Interviewer: A protein surface that mixes oily side chains with charged ones poses a double problem: a binder has to cover the first kind without stranding the second away from water. Here that surface belongs to the bacterial endoribonuclease YoeB, and the binder is a nanobody.

The target sequence: MYKIIFMTQSQKDAKKIASSGLKPKVLELIKIIEEDPFQYPPDYELLKGDMKGLISRRINKQHRLVYEVFESEKLIKIYRMWSHYD

The starting nanobody: EVQLVESGGGLVQPGRSLTLSCAASGFDVLFATMGWYRQAPGKQRELVAAIGFGTINYADSVKGRFTISRDNAKNSIYLQMNSLRPEDTALYYCAKLGFDGFDNGRDGEVEYWGQGTQVTVSS

Modelled complex:
Amino acid sequence: MYKIIFMTQSQKDAKKIASSGLKPKVLELIKIIEEDPFQYPPDYELLKGDMKGLISRRINKQHRLVYEVFESEKLIKIYRMWSHYD
Amino acid sequence: EVQLVESGGGLVQPGRSLTLSCAASGFDVLFATMGWYRQAPGKQRELVAAIGFGTINYADSVKGRFTISRDNAKNSIYLQMNSLRPEDTALYYCAKLGFDGFDNGRDGEVEYWGQGTQVTVSS
Repeated sequence: MYKIIFMTQSQKDAKKIASSGLKPKVLELIKIIEEDPFQYPPDYELLKGDMKGLISRRINKQHRLVYEVFESEKLIKIYRMWSHYD
Repeated sequence: EVQLVESGGGLVQPGRSLTLSCAASGFDVLFATMGWYRQAPGKQRELVAAIGFGTINYADSVKGRFTISRDNAKNSIYLQMNSLRPEDTALYYCAKLGFDGFDNGRDGEVEYWGQGTQVTVSS
């Protein structure tokens, strides 16, 4: 299994996720990626440009779980779980 | 606002047990890395135990004697301290670690500290 670290911004996002009733969906996705960060289904997107190297998975229509995989350390860094910068 | 409130410290005899508690507010402990740190007089503050998502780490000096745990419903973490020794005497702090930016080469830093709770182990 991969080690999960929630980066500081994603920890702030988690408060918003809880108040939005999305915590069960976020936990479902985290358990999937903890076992295999490239598991398909569900769908994921490899981000490009300035976000190259990051993976995005859909939480709902608006929000995404964004993470990076460090294969040699068996580590996943969760950067975001809220699509807006508020 | 983030707040960390420790409790459970006290004076105990060697070999006895204590449970420290830390109630967190302003964030969800499940989606954070939390730690217990301690500082003895004249010493640097040191990590005792850390709990993240699916991971737990202990300082070598406390392995097998101390147990960190999390209660998500109470948004709290705990430190069960068994087989206490005089060298465990310290001010114990609850901490929330932050991991800023995309720099893979840096360990997390303590973002917020609690006030500390004194543990004194004395015969």

How should we read the comparisons?

Designer: Every structure and binding outcome here comes from a computational prediction, and none is measured. Each variant is built on the best design so far and compared with it. Residues are numbered sequentially along each chain, with no antibody numbering scheme.

Interviewer: Start with N104V in the binder's CDR3, where the asparagine hydrogen-bonds to target K77. Is predicted binding stronger or weaker?

Designer: Weaker, so the starting design stays. The variant has no reliable docked position to inspect. Perhaps a branched, oily valine suits this loop poorly beside a charged lysine.

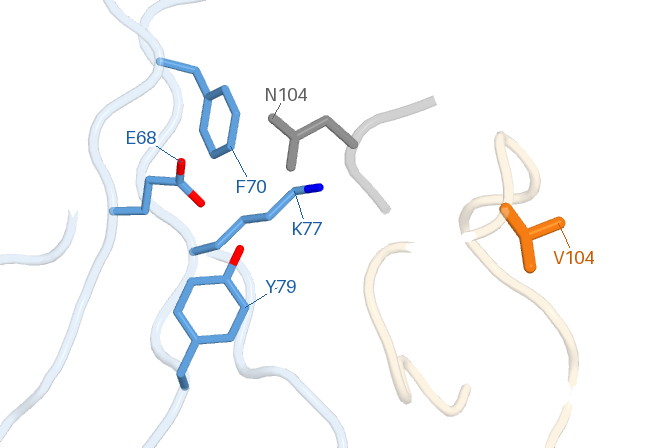
N104V laid onto the earlier design's pose, with the old side chain gray, the new one orange and target E68, F70, K77 and Y79 blue. Each close-up shows one of several predicted models, with close polar atoms joined by dashes; the text counts only contacts that most of the models share.

Interviewer: L30I changes a CDR1 leucine that rests against target L27. True or false: the nanobody is predicted to bind less well.

Designer: True, and leucine stays. The complex is too uncertain to show new contacts. Isoleucine is just as large and similarly oily, so the difference probably lies in where it branches.

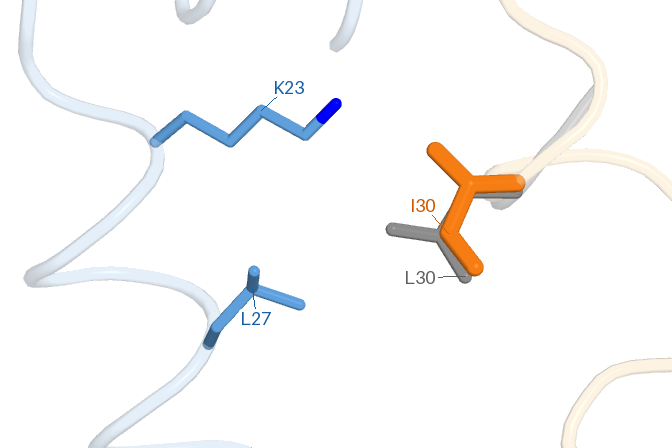
L30I laid onto the earlier pose, beside target K23 and L27.

Interviewer: N104S puts serine in place of the asparagine that bonds to target K77. Is modelled binding impaired?

Designer: No, it's preserved, though the swap isn't carried forward. Serine makes no lasting contact with the target, which suggests that the hydrogen bond is dispensable and that valine's trouble comes from its own shape or oiliness.

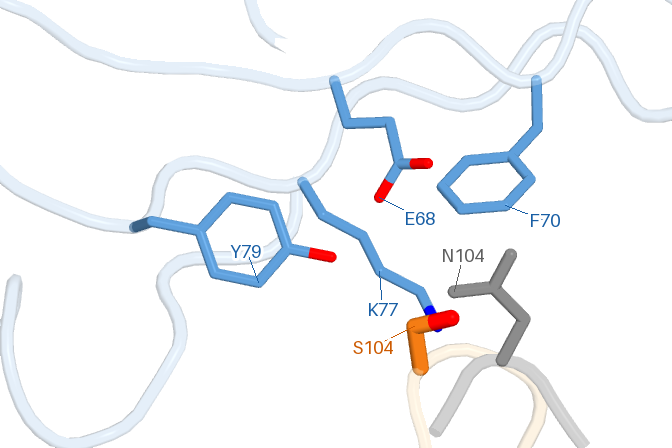
N104S with target E68, F70, K77 and Y79.

Interviewer: G101F adds a ring where a CDR3 glycine just grazes target M7 and Y79. Stronger or weaker?

Designer: Neither; the prediction is about equal, and glycine stays. The phenylalanine finds no regular partner on the target, so its extra surface apparently goes unused.

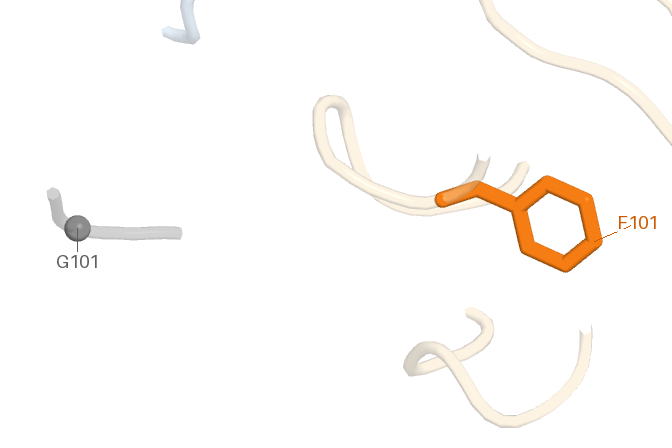
G101F with the old binder laid onto the new pose and no target residue near enough to draw.

Interviewer: In CDR2, F53 nestles against target I4, F6, L27 and I30. True or false: with F53M, expected binding falls.

Designer: True, it falls, and F53 is kept. No trustworthy arrangement emerges for the variant. Methionine is also hydrophobic, so this patch probably prefers a broad, rigid ring to a flexible chain.

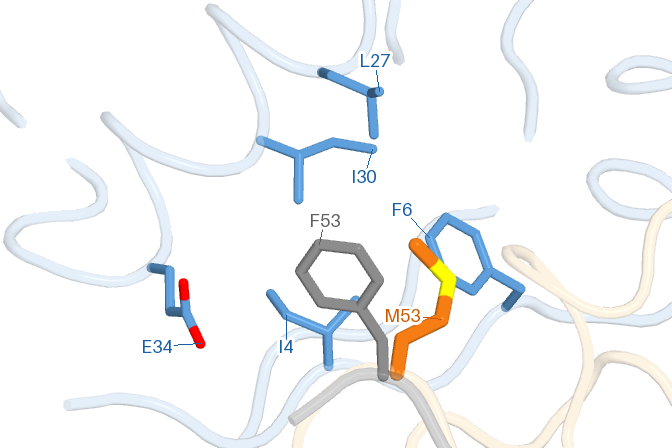
F53M laid onto the earlier pose, among target I4, F6, L27, I30 and E34.

Interviewer: Next door, binder G54 has no consistent contact with the target. Does G54S impair binding?

Designer: Not at all; predicted binding is enhanced, and this becomes the best design so far. The serine hydrogen-bonds to target E34. A small hydroxyl group plausibly helps by engaging that carboxylate right beside the oily patch.

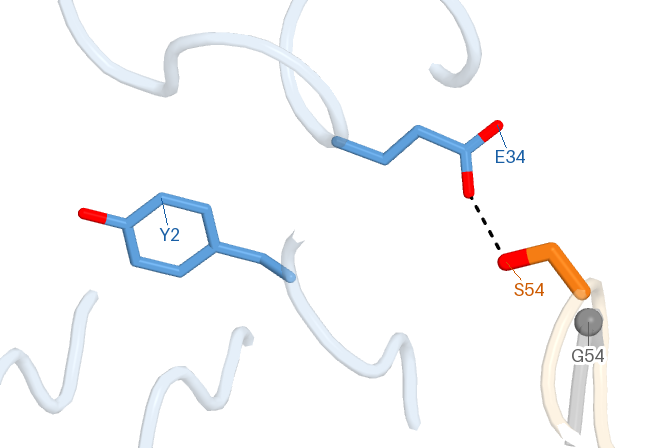
G54S with target Y2 and E34.

Interviewer: Now F53G together with N104S. The ring lies against target I4, F6, L27 and I30, while the asparagine now only brushes target K77. Stronger or weaker?

Designer: Much weaker in the prediction, so neither is kept. The variant can't be placed with confidence. I suspect the missing ring, since N104S alone makes little difference in the starting design, but this pair doesn't separate them.

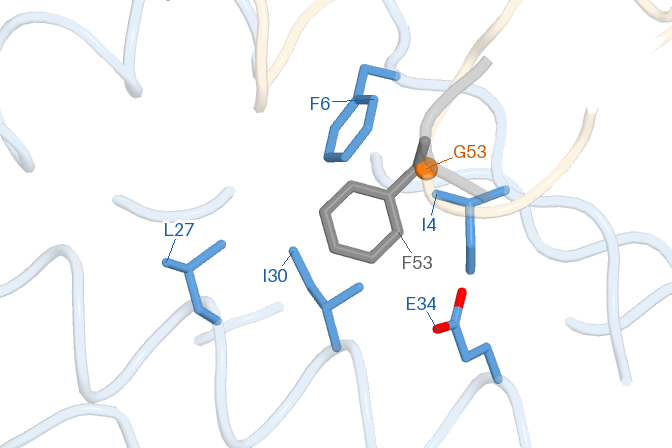
F53G with target I4, F6, L27, I30 and E34.

Interviewer: In CDR3, F99 leans on target I5 and M7, and its backbone hydrogen-bonds with target T8. True or false: with F99P, the nanobody no longer matches the best design so far.

Designer: False; it's predicted to bind better, and P99 joins S54. The pose shifts, and proline touches only target M7. Binder D100 loses its bond to target T8, binder F102 moves from target Y79 to target K3, and binder D103 forms a salt bridge with that lysine. Proline restricts the backbone and has no amide hydrogen to donate, so it may favor a different loop shape whose contacts outweigh those lost.

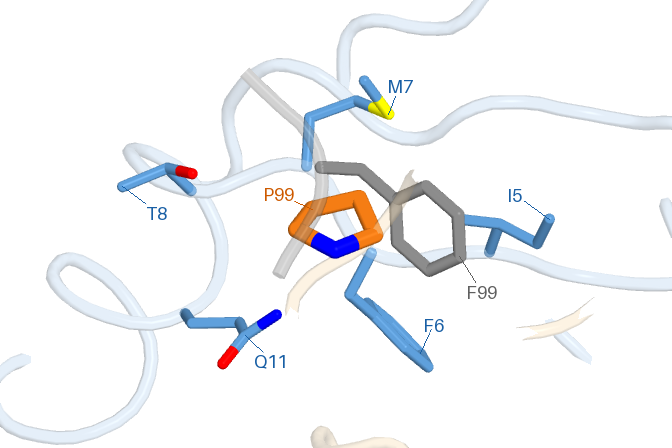
F99P with target I5, F6, M7, T8 and Q11.

Interviewer: On that design, take F53G alone, removing the ring from target I4, F6, L27 and I30. Is computed binding impaired?

Designer: Yes, severely, and F53 stays. There is no dependable pose, but this time the loss belongs to a single swap. Glycine presumably leaves the hydrophobic patch uncovered and may also loosen CDR2.

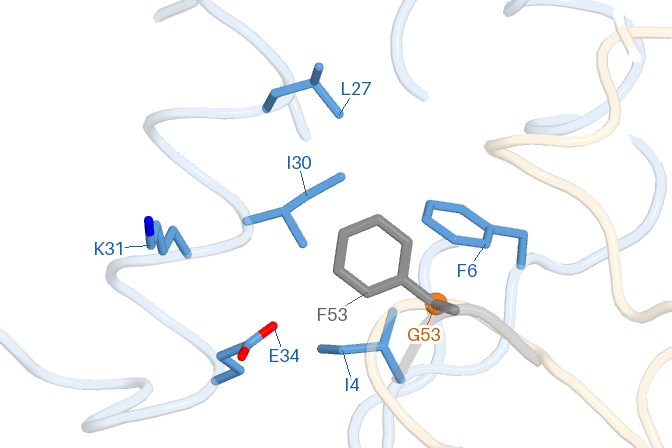
F53G with target I4, F6, L27, I30, K31 and E34.

Interviewer: K96H and F102L come together in CDR3. The lysine hydrogen-bonds to target Q11, and the phenylalanine sits against target K3. Stronger or weaker?

Designer: Far weaker, as modelled, and both are dropped. Histidine still bonds to target Q11, but leucine has no stable contact, and the backbone of binder G26 loses a hydrogen bond to target K15. Keeping the Q11 bond seems not to be enough, though either swap could be responsible.

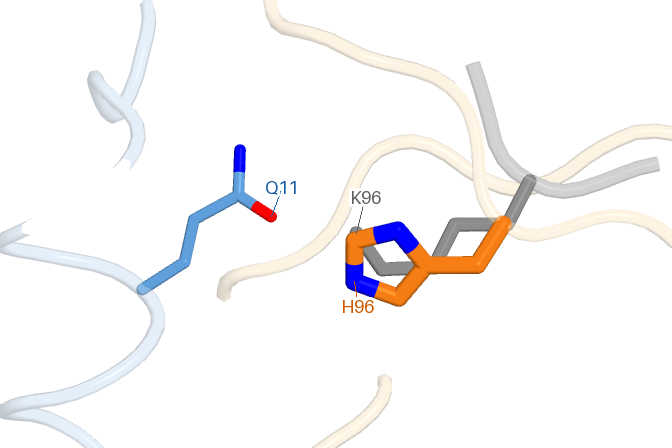
K96H with target Q11.

Interviewer: Consider F31V with E111H. In CDR1, F31 contacts target F6, A14, K23 and L27, while E111 in CDR3 skims target T8. True or false: predicted binding suffers.

Designer: True, and by a lot, so neither is adopted. Valine reaches target F6, Q11 and A14 but not K23 or L27, and histidine holds on to nothing. Binder G26 and F102 also lose their contacts with target K15 and K3, respectively. Valine may be too small to span the patch, although its effect isn't isolated.

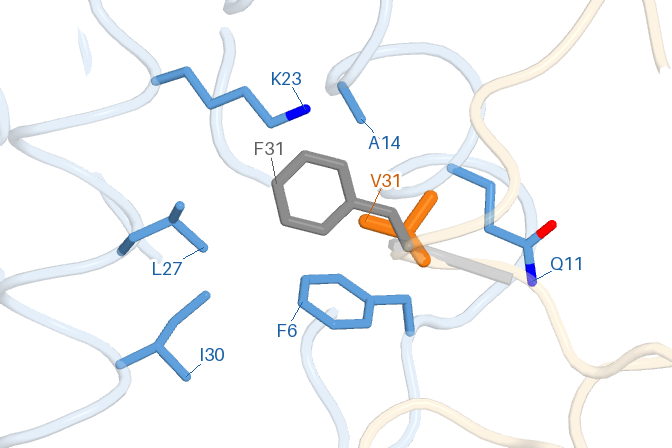
F31V with target F6, Q11, A14, K23, L27 and I30.

Interviewer: D107V replaces a CDR3 aspartate that has no persistent contact with the target. Does that impair binding?

Designer: No, expected binding holds about level, and the aspartate stays. Valine doesn't engage the target either, which probably explains why losing the charge matters so little.

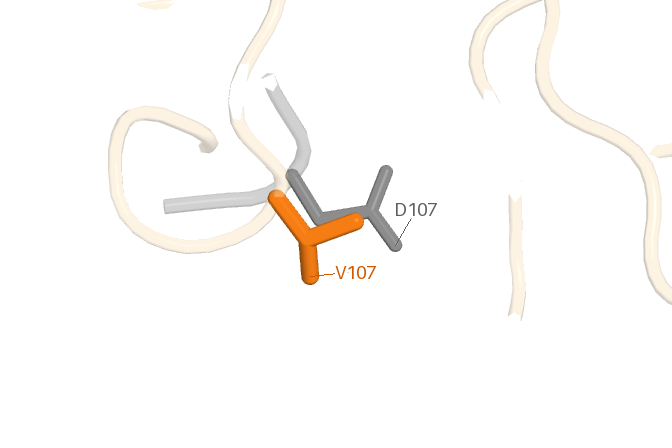
D107V, with no target residue close enough to draw.

Interviewer: G52T in CDR2 and G108D in CDR3 replace glycines that both lack a steady partner on the target. Stronger or weaker?

Designer: Stronger, by prediction, and both enter the best design so far. Threonine hydrogen-bonds to the backbone of target I4 and presses against target I5, while the aspartate makes no lasting contact. Binder F31 also gains target V26 and I30 while letting go of L27. Threonine's hydroxyl and methyl groups seem suited to a strand offering both backbone and an oily side chain, but neither swap appears alone, so the gain belongs to the pair.

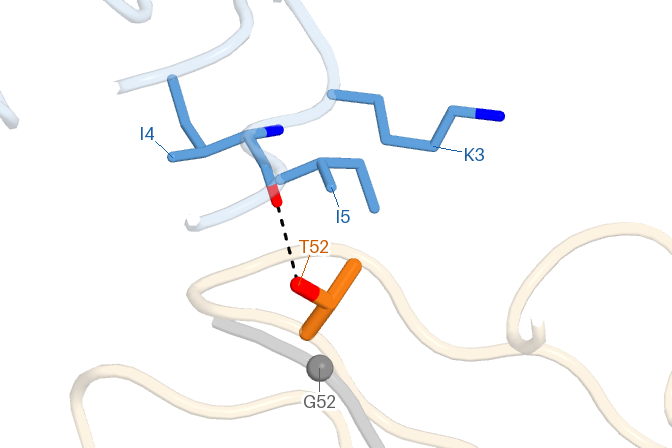
G52T with target K3, I4 and I5.

Interviewer: Binder D28 forms a salt bridge with target K23, and binder S54 bonds to target E34. True or false: with D28R and S54R, modelled binding drops.

Designer: True, it drops steeply, and both are set aside. With no credible pose, I can only infer why. D28R would put a positive charge beside a lysine. S54R could in principle pair with the glutamate, but may be too bulky for the space.

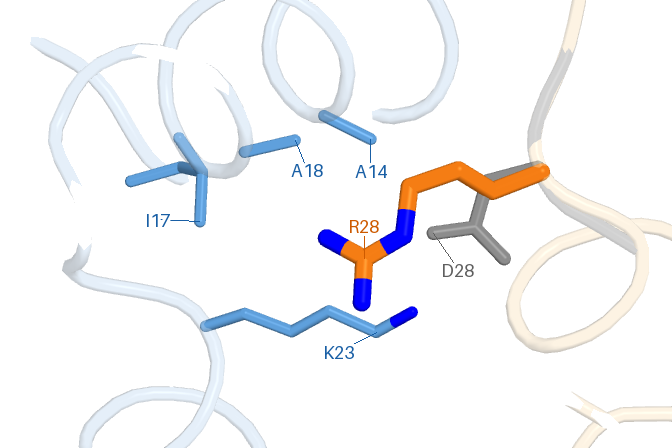
D28R laid onto the earlier pose, near target A14, I17, A18 and K23.

Interviewer: S54R also comes paired with F31S. The old serine bonds to target E34, and the ring now touches target F6, A14, K23, V26, I30 and M81. Is binding impaired?

Designer: Yes, heavily, according to the prediction, so F31 and S54 remain. The docking is again uncertain. A small polar serine would be a poor substitute for a ring in that mostly oily hollow, but the arginine could contribute too.

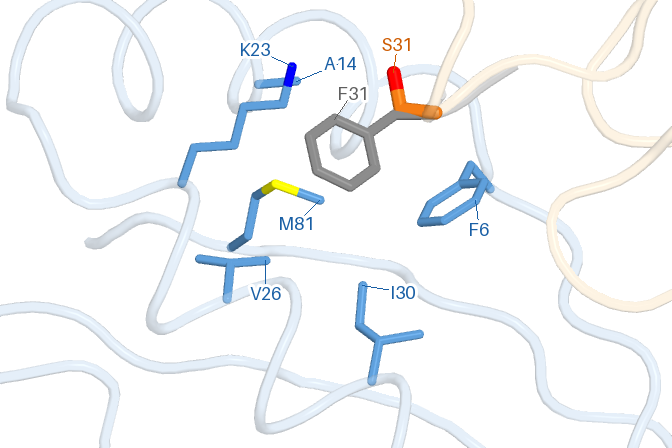
F31S laid onto the earlier pose, among target F6, A14, K23, V26, I30 and M81.

Interviewer: D28G, by itself, removes the CDR1 side chain that pairs with target K23. Stronger or weaker?

Designer: Predicted binding is far weaker, and D28 is retained. No reliable complex emerges. The salt bridge likely matters, since removing the charge is costly even without reversing it, though glycine may also make the loop floppier.

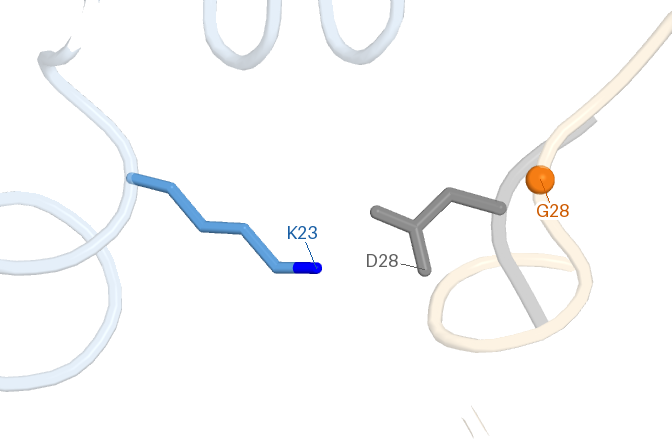
D28G with target K23.

Interviewer: A32L enlarges a CDR1 alanine that lightly touches target F6 and Q11. True or false: the nanobody no longer binds as well.

Designer: False; it's expected to bind about as well, and alanine stays. Leucine settles against target Q11, but that contact brings no clear gain, perhaps because a polar glutamine offers little oily surface to bury.

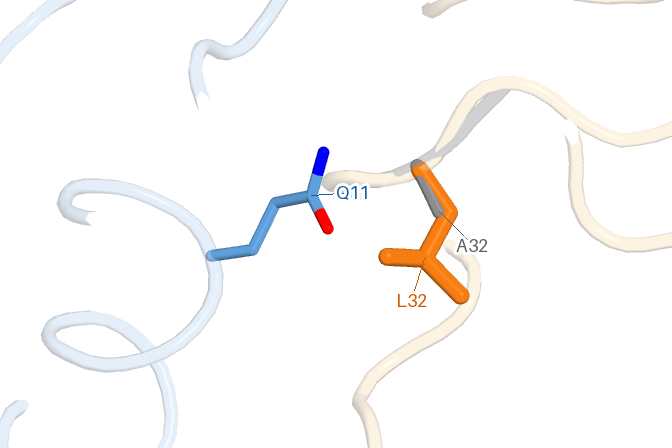
A32L with target Q11.

Interviewer: Which design comes out best overall?

Designer: The one carrying G52T, G54S, F99P and G108D. It is predicted to bind far better than the start, and its interface is modelled with confidence.

Its sequence: EVQLVESGGGLVQPGRSLTLSCAASGFDVLFATMGWYRQAPGKQRELVAAITFSTINYADSVKGRFTISRDNAKNSIYLQMNSLRPEDTALYYCAKLGPDGFDNGRDDEVEYWGQGTQVTVSS

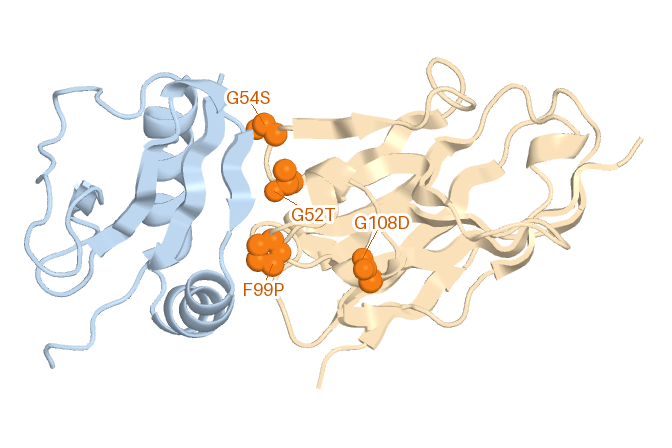
The whole final complex, with the target pale blue, the binder pale orange and side chains that differ from the start as orange spheres.

Interviewer: So what does this target want from a binder?

Designer: The predictions favor aromatic rings over its hydrophobic patch. Binder F53 covers target I4, F6, L27 and I30 and reaches K31 and E34, while binder F31 lies against target F6, A14, K23, V26, I30 and M81. The case for F53 rests on single swaps, whereas F31 changes only in pairs.

Around those rings, they favor matched polar groups: an acid at binder position 28 for target K23, a small hydrogen-bond donor at 54 for target E34 and, less certainly, threonine at 52 for the target's strand at I4 and I5. In CDR3 they favor proline at 99 against target M7, in a pose where binder K96 bonds to target Q11 and binder F102 and D103 meet target K3.

They argue against giving up either ring, removing the acid at 28, or putting isoleucine at binder position 30 or valine at 104. The pairs containing S54R, and K96H with F102L, also fare badly, though the blame can't be divided. Adding oily bulk at binder positions 32, 101 or 107 brings no predicted benefit.